The target is a putative Se/S carrier protein-like domain-containing protein from Tissierellia: MEEKYLLLTFTTVSHTMQIEKELKTLEKKFKTIPTPREVSRSCGLAILLDPIELDFIKNLKKEGKTIDYVWTFEKTEDRGNVVTQVDI

The starting binder is an antibody Fv: VH: QVQLVQSGAEVKKPGASVKVSCKASGYTFTDYTINWMRQAPGQGLEWMGWIIPMSGITTYADKFQGRVTFTLDTSISTAYMELSRLRSDDTAVYYCARENFSFLSDDEEPIWGQGTLVTVSS VL: DVVMTQSPLSLPVTLGQPASISCRSSQSLLFSGLSNELHWYLQKPGQSPQLLIYEASKRASGVPDRFSGSGSGTDFTLKISRVEAEDVGVYYCMQDLQTPYTFGQGTKLEIK

Modelled complex:
Amino acid sequence: MEEKYLLLTFTTVSHTMQIEKELKTLEKKFKTIPTPREVSRSCGLAILLDPIELDFIKNLKKEGKTIDYVWTFEKTEDRGNVVTQVDI
Amino acid sequence: QVQLVQSGAEVKKPGASVKVSCKASGYTFTDYTINWMRQAPGQGLEWMGWIIPMSGITTYADKFQGRVTFTLDTSISTAYMELSRLRSDDTAVYYCARENFSFLSDDEEPIWGQGTLVTVSS
Amino acid sequence: DVVMTQSPLSLPVTLGQPASISCRSSQSLLFSGLSNELHWYLQKPGQSPQLLIYEASKRASGVPDRFSGSGSGTDFTLKISRVEAEDVGVYYCMQDLQTPYTFGQGTKLEIK
């Protein structure tokens, strides 16, 4: 019914591409998408992941990897797309 | 009415370049990605990459990296695909398409251009 | 790259009879445990492809309910409950989970 994802946003496209490469190397499932309209600060290229990866993403960000913000992204039937920043 | 109208057929020699246009109408051009595909005669469809009109960001399939360039003219809602150093196996119908299946689109229907035949022959 | 394999590649069908097309991906297309990033297109003779089914099982706008999609993960099926003359063309499955986006080889449906 409702679909929920993690959304990673980046300061630059180069940062997005760096994370894409790491995710591919680690064989993580992800989808590269244009940054959703609901997000006001981004280079325009973002990454969606399964919410089960939250702890993994928290560790990458703590290690200083080039992730700017982490959000939950939720597709709803009655409210449209809902994007909520994850405090990390 | 949402439409993508492509430029007409082209005949090229090996080594030349081709530039195909894709003019959008009936929607806000900068709200959706433009994907480029091709289809060789009697063959299946092949994705070449995409461009994000809002930002100009491009992603190219590795096979085409270094030979293809996607560009835009947002003032006339038009996307372009240029393929250089053409070879006979680049003979195909080239399509542009607006994406609307993704997690971002609230439009449920993808729109494809009518296709542009590019023939590369010596 | 994700390889999409369709069968059969040629599908002659008697008008009014059912048809079934299989698509198998080399990697699971089930994203986030929720949606399969697998779509079905029909390319009618002389036309550009048009969407039939998105996310494995959802009918696109204006698509008759005789078309249905099923499956999850790596195995997907498109069914037509009663083939009509207008259903002639080439059917493609397509994945958009991982770039490069890839299509199956196509299944040519013909009326016998």

Binder residues are marked heavy or light, and all others belong to the target. Numbering is sequential along each chain. Every structure and binding effect here is computed, and none has been tested experimentally.

The site combines a hydrophobic surface with charged side chains. In CDR-H2, heavy W50, I52 and I57 cover target V13, I33, P34, G44 and L45. In CDR-H3, heavy F103 and L104 reach target Y5, P36, L48, F73 and K75. CDR-L1 also meets Y5 and L48, along with K29 to K31. Light E37 and light D96 form salt bridges with K31, and light K58 pairs with E3.

The first variant makes the change light S35V, at a CDR-L1 serine that grazes Y5. Predicted affinity is essentially unchanged, so the starting design remains the incumbent. The valine rests against E3 while light L34 loses that contact, suggesting an even trade.

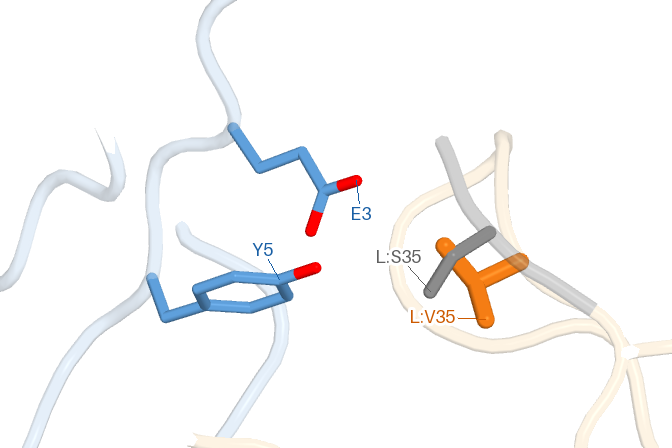
Light S35V is shown near E3 and Y5, with the old side chain gray, the new one orange and target residues blue. Here and below, any dashes link polar atoms that lie close in one sampled model; the text follows the consensus of the predictions, so the two can differ.

Light L97Y replaces a CDR-L3 leucine that only brushes F30 and K31. The variant underperforms badly in silico and is dropped. The tyrosine cannot be placed reliably, so contacts offer no explanation, though the ring may be too bulky here.

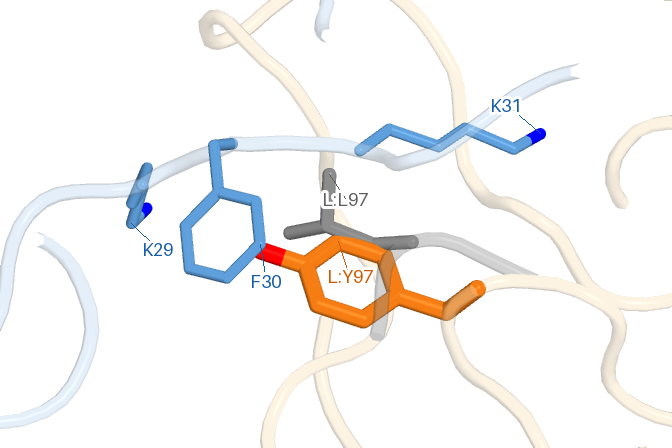
Light L97Y is shown with K29, F30 and K31.

Light L97V, at the same position, comes paired with heavy F103Q. The old phenylalanine lies against Y5, L48, F73 and K75, with a backbone hydrogen bond to N81. The modelled interaction gets weaker, and neither change is kept. The glutamine merely skims P34, while the valine retains the leucine's marginal contacts. Lost hydrophobic packing is the likelier cause, even though heavy L104 picks up Y5 and L48, but the two effects are not separated.

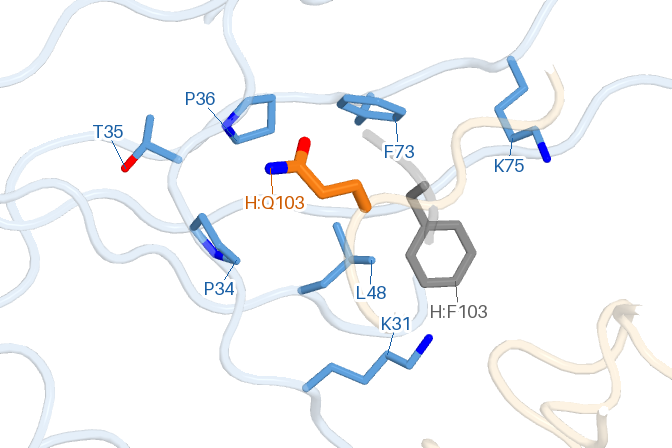
Heavy F103Q is shown among P34, L48, F73 and K75.

Heavy F103H alters the same phenylalanine, together with light S32V at a serine contacting Y5 and D50. Predicted affinity holds level, and the incumbent stays. The histidine leans on K31 and makes a backbone hydrogen bond to K75, while the valine keeps the serine's partners. Heavy L104 reaches Y5 and heavy F101 gains a backbone hydrogen bond to K31, which may offset the lost packing.

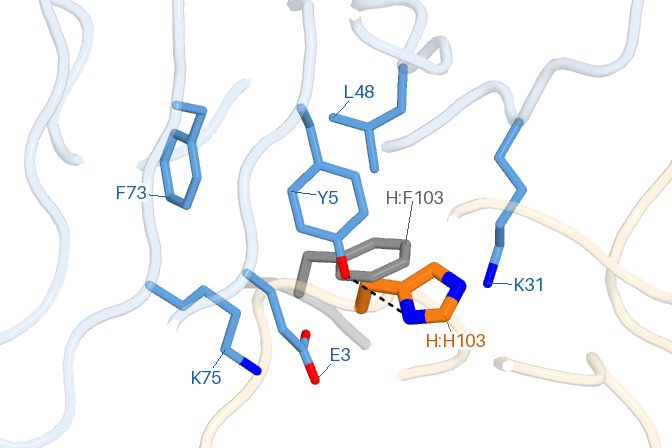
Heavy F103H is shown with Y5, K31, L48, F73 and K75.

Heavy M54E changes a CDR-H2 methionine with no persistent target contact, and light F31L replaces a CDR-L1 ring set among Y5, K29, F30, K31, L48 and L49. The pair outperforms the start in silico and becomes the incumbent. The leucine keeps Y5, F30, K31 and L48, while light S35 settles against Y5 and light E37 against K31. A smaller side chain may let these neighbours approach. The glutamate finds no lasting partner, although a longer-range charge effect cannot be excluded.

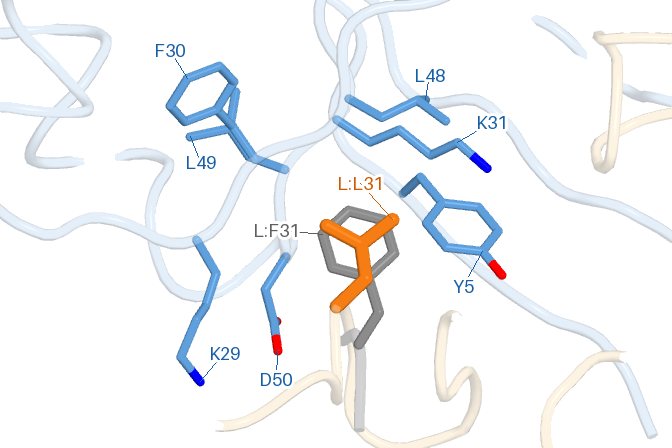
Light F31L is shown among Y5, K29, F30, K31, L48 and L49.

In CDR-H3, heavy F101V replaces a ring resting on P34, and heavy S105W enlarges a serine without a regular partner. The modelled interaction is about as strong as before, and neither change is retained. The valine covers I33 and P34, but the tryptophan hardly reaches R37, so its bulk probably buries little.

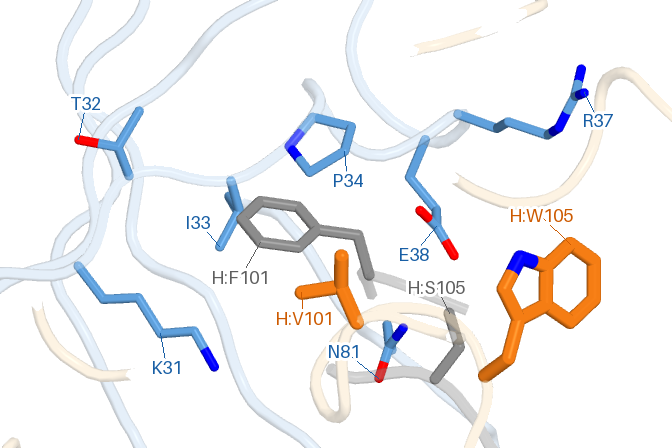
Heavy F101V and heavy S105W are shown with I33, P34 and R37.

Heavy T30N, at a CDR-H1 position with no stable contact, accompanies light L31V, which shortens the leucine touching Y5, F30, K31 and L48. Predicted affinity is lower, so the incumbent stands. The asparagine grazes R37, and the valine has no consistent contact. Light S32 and light S35 both lose Y5, and light K58 loses its salt bridge to E3, suggesting that CDR-L1 and its surroundings loosen.

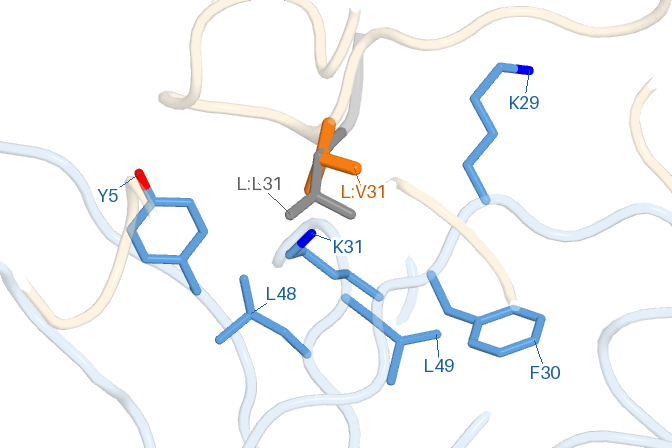
Light L31V is shown with Y5, F30, K31 and L48.

Heavy F101D puts an acid in place of the ring on P34, while light G33K adds a lysine where glycine brushes D50. In silico the variant ties with the incumbent and is set aside. The aspartate just reaches P34, and the lysine skims D50 without forming a salt bridge. The ring appears dispensable, unless the lysine masks its loss.

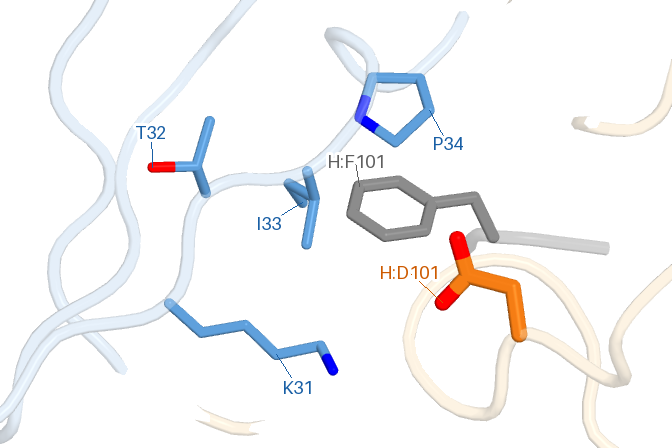
Heavy F101D is shown beside K31, T32, I33 and P34.

Light L31V now comes alone, again replacing the leucine on Y5, F30, K31 and L48. It underperforms in silico, and leucine stays. The valine again disengages, taking with it the contact of light S35 with Y5 and the bridge from light K58 to E3. This change could account for the earlier paired loss. Valine is probably too short for a site that leucine and phenylalanine both reach.

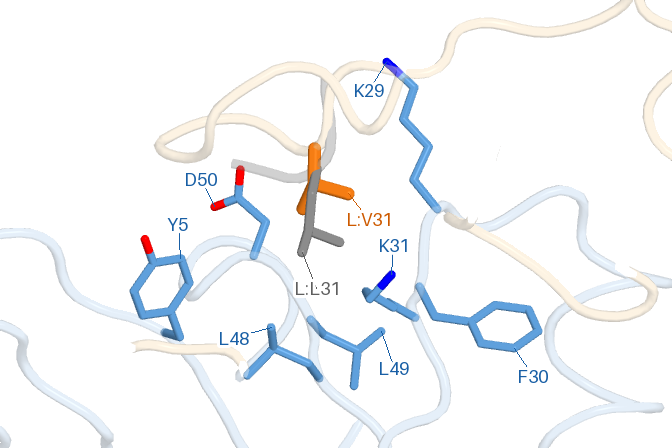
Light L31V is shown among Y5, F30, K31, L48 and D50.

Light L34G removes a CDR-L1 side chain that only grazes E2 in the incumbent. Predicted affinity scarcely moves, and the change is not kept. The glycine has no lasting contact, and light L31 shifts from F30, K31 and L48 to K29. New hydrogen bonds to the target backbone, from light S32 to K4 and light Q98 to K28, may compensate.

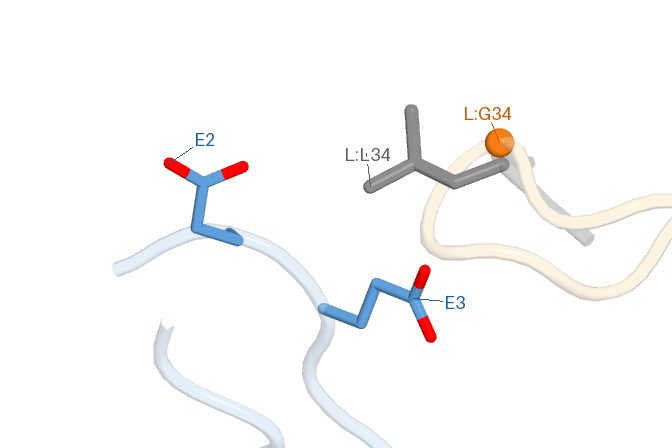
Light L34G is shown near E2 and E3.

Light S32V, by itself, replaces the serine lying against Y5 and D50. The modelled interaction is neither clearly stronger nor weaker, so serine remains. The valine holds only D50, and neighbouring contacts with Y5 and L48 lapse. Light E55 also no longer sits close to the like-charged E3, which may balance those losses.

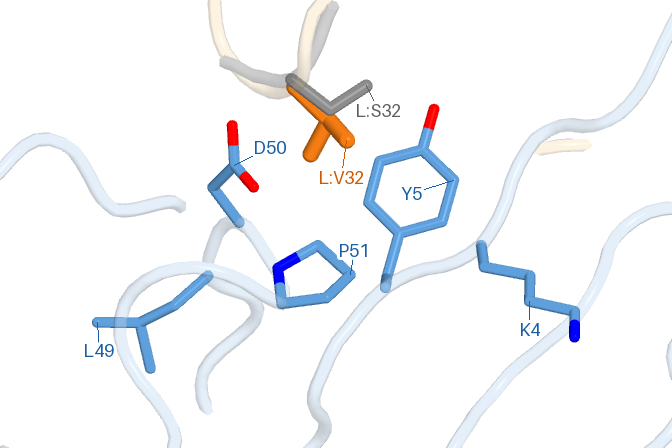
Light S32V is shown with K4, Y5 and D50.

Heavy T30Y and heavy D31Y place tyrosines in CDR-H1, where the threonine has no settled partner and the aspartate forms a salt bridge with R37. The variant matches the incumbent in silico and does not replace it. Heavy Y30 stays unengaged, while heavy Y31 lies against R37. Packing against this arginine seems to serve about as well as pairing with its charge.

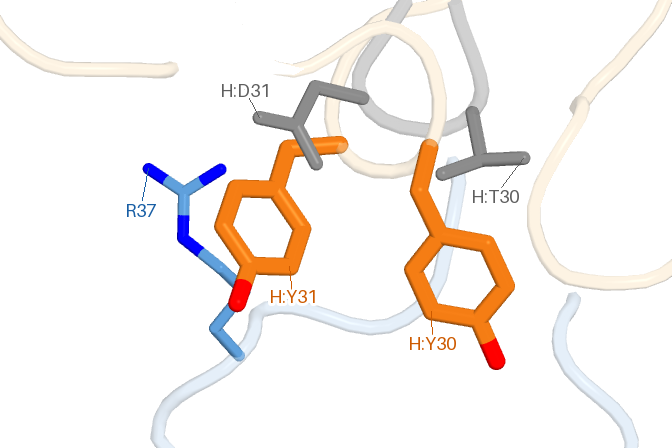
Heavy T30Y and heavy D31Y are shown with R37.

Heavy F103I replaces the CDR-H3 ring, which in the incumbent contacts Y5 and L48 and makes a backbone hydrogen bond to K75. Predicted affinity is higher, and this variant becomes the incumbent. The isoleucine keeps Y5 and L48 and adds K31. Heavy S102 takes over the bond to K75, and light Q98 bonds to the backbone of K28. A compact hydrophobic side chain plausibly preserves the packing that glutamine gave up while letting nearby loops seat better.

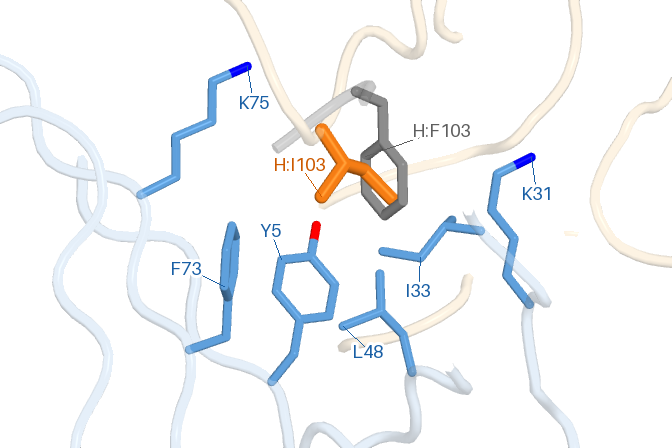
Heavy F103I is shown among Y5, K31, L48, F73 and K75.

Heavy Y32H, at a CDR-H1 tyrosine lacking sustained target contact, joins light S35V, at the serine that brushes Y5. The modelled interaction gets stronger, and both changes enter the incumbent. The valine meets E3, while the histidine remains unengaged. Light S32 gains a backbone hydrogen bond to D50, light L97 settles on K29, and light Q98 bonds to the backbone of F30. Since light S35V alone was neutral in the starting design, the gain may reflect the histidine, the altered background or their combination with the valine.

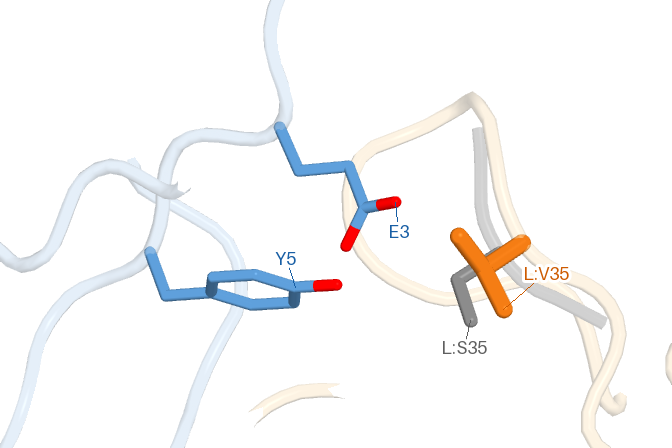
Light S35V is shown beside E3 and Y5.

Light L97Y and light T99I change CDR-L3, where the leucine now lies against K29 and F30 and the threonine makes a backbone hydrogen bond to K24. Predicted affinity is far lower, and both are discarded. The tyrosine touches K29 and bonds to the backbone of F30, while the isoleucine only skims K24 and T32. Heavy W50 and heavy I57 lose L45, and light S32 loses its bond to D50. The tyrosine, already harmful alone, may displace the Fv, though the isoleucine could contribute.

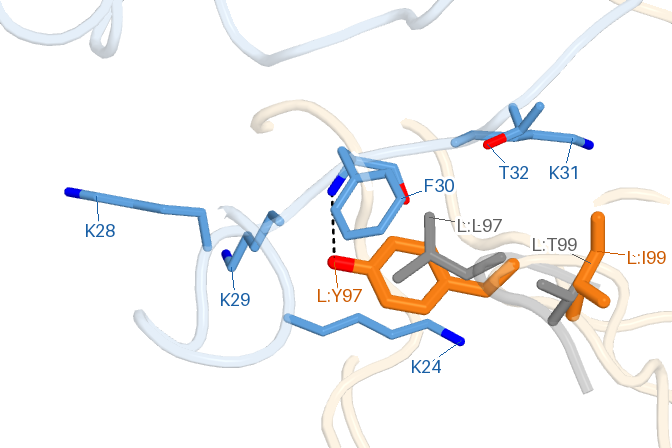
Light L97Y and light T99I are shown with K24, K29, F30 and T32.

The best design carries heavy Y32H, M54E and F103I with light F31L and S35V. It far outperforms the start in silico, and its interface is confidently predicted. Its sequence is: VH: QVQLVQSGAEVKKPGASVKVSCKASGYTFTDHTINWMRQAPGQGLEWMGWIIPESGITTYADKFQGRVTFTLDTSISTAYMELSRLRSDDTAVYYCARENFSILSDDEEPIWGQGTLVTVSS VL: DVVMTQSPLSLPVTLGQPASISCRSSQSLLLSGLVNELHWYLQKPGQSPQLLIYEASKRASGVPDRFSGSGSGTDFTLKISRVEAEDVGVYYCMQDLQTPYTFGQGTKLEIK

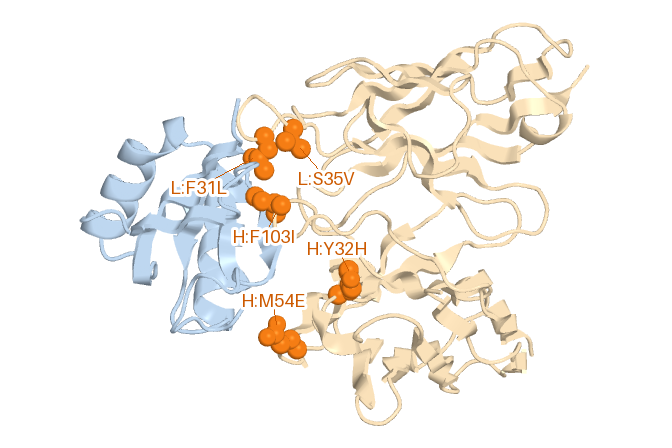
The final complex is shown with the target pale blue, the binder pale orange and the side chains that differ from the start as orange spheres.

The predictions favor medium-sized aliphatic side chains around target Y5, K31 and L48. Isoleucine at heavy 103 has the clearest support, because its gain comes from a single change. In paired variants, histidine there is tolerated and glutamine accompanies a loss. Light 31 appears to need at least the reach of leucine, and leucine also suits light 97, against K29 and F30.

Around this centre, the models retain hydrophobic heavy W50, I52 and I57 over target V13, P34 and L45, and acidic light E37 and light D96 against K31. In the best design, heavy D106 pairs with K75, and CDR-L3 hydrogen-bonds to K24, K28, F30 and K31. Support for these features comes mainly from modelled contacts, as most of the positions are never varied.

The predictions argue most firmly against tyrosine at light 97 and valine at light 31. They show no clear benefit from adding large aromatics near R37, at heavy 30, 31 or 105.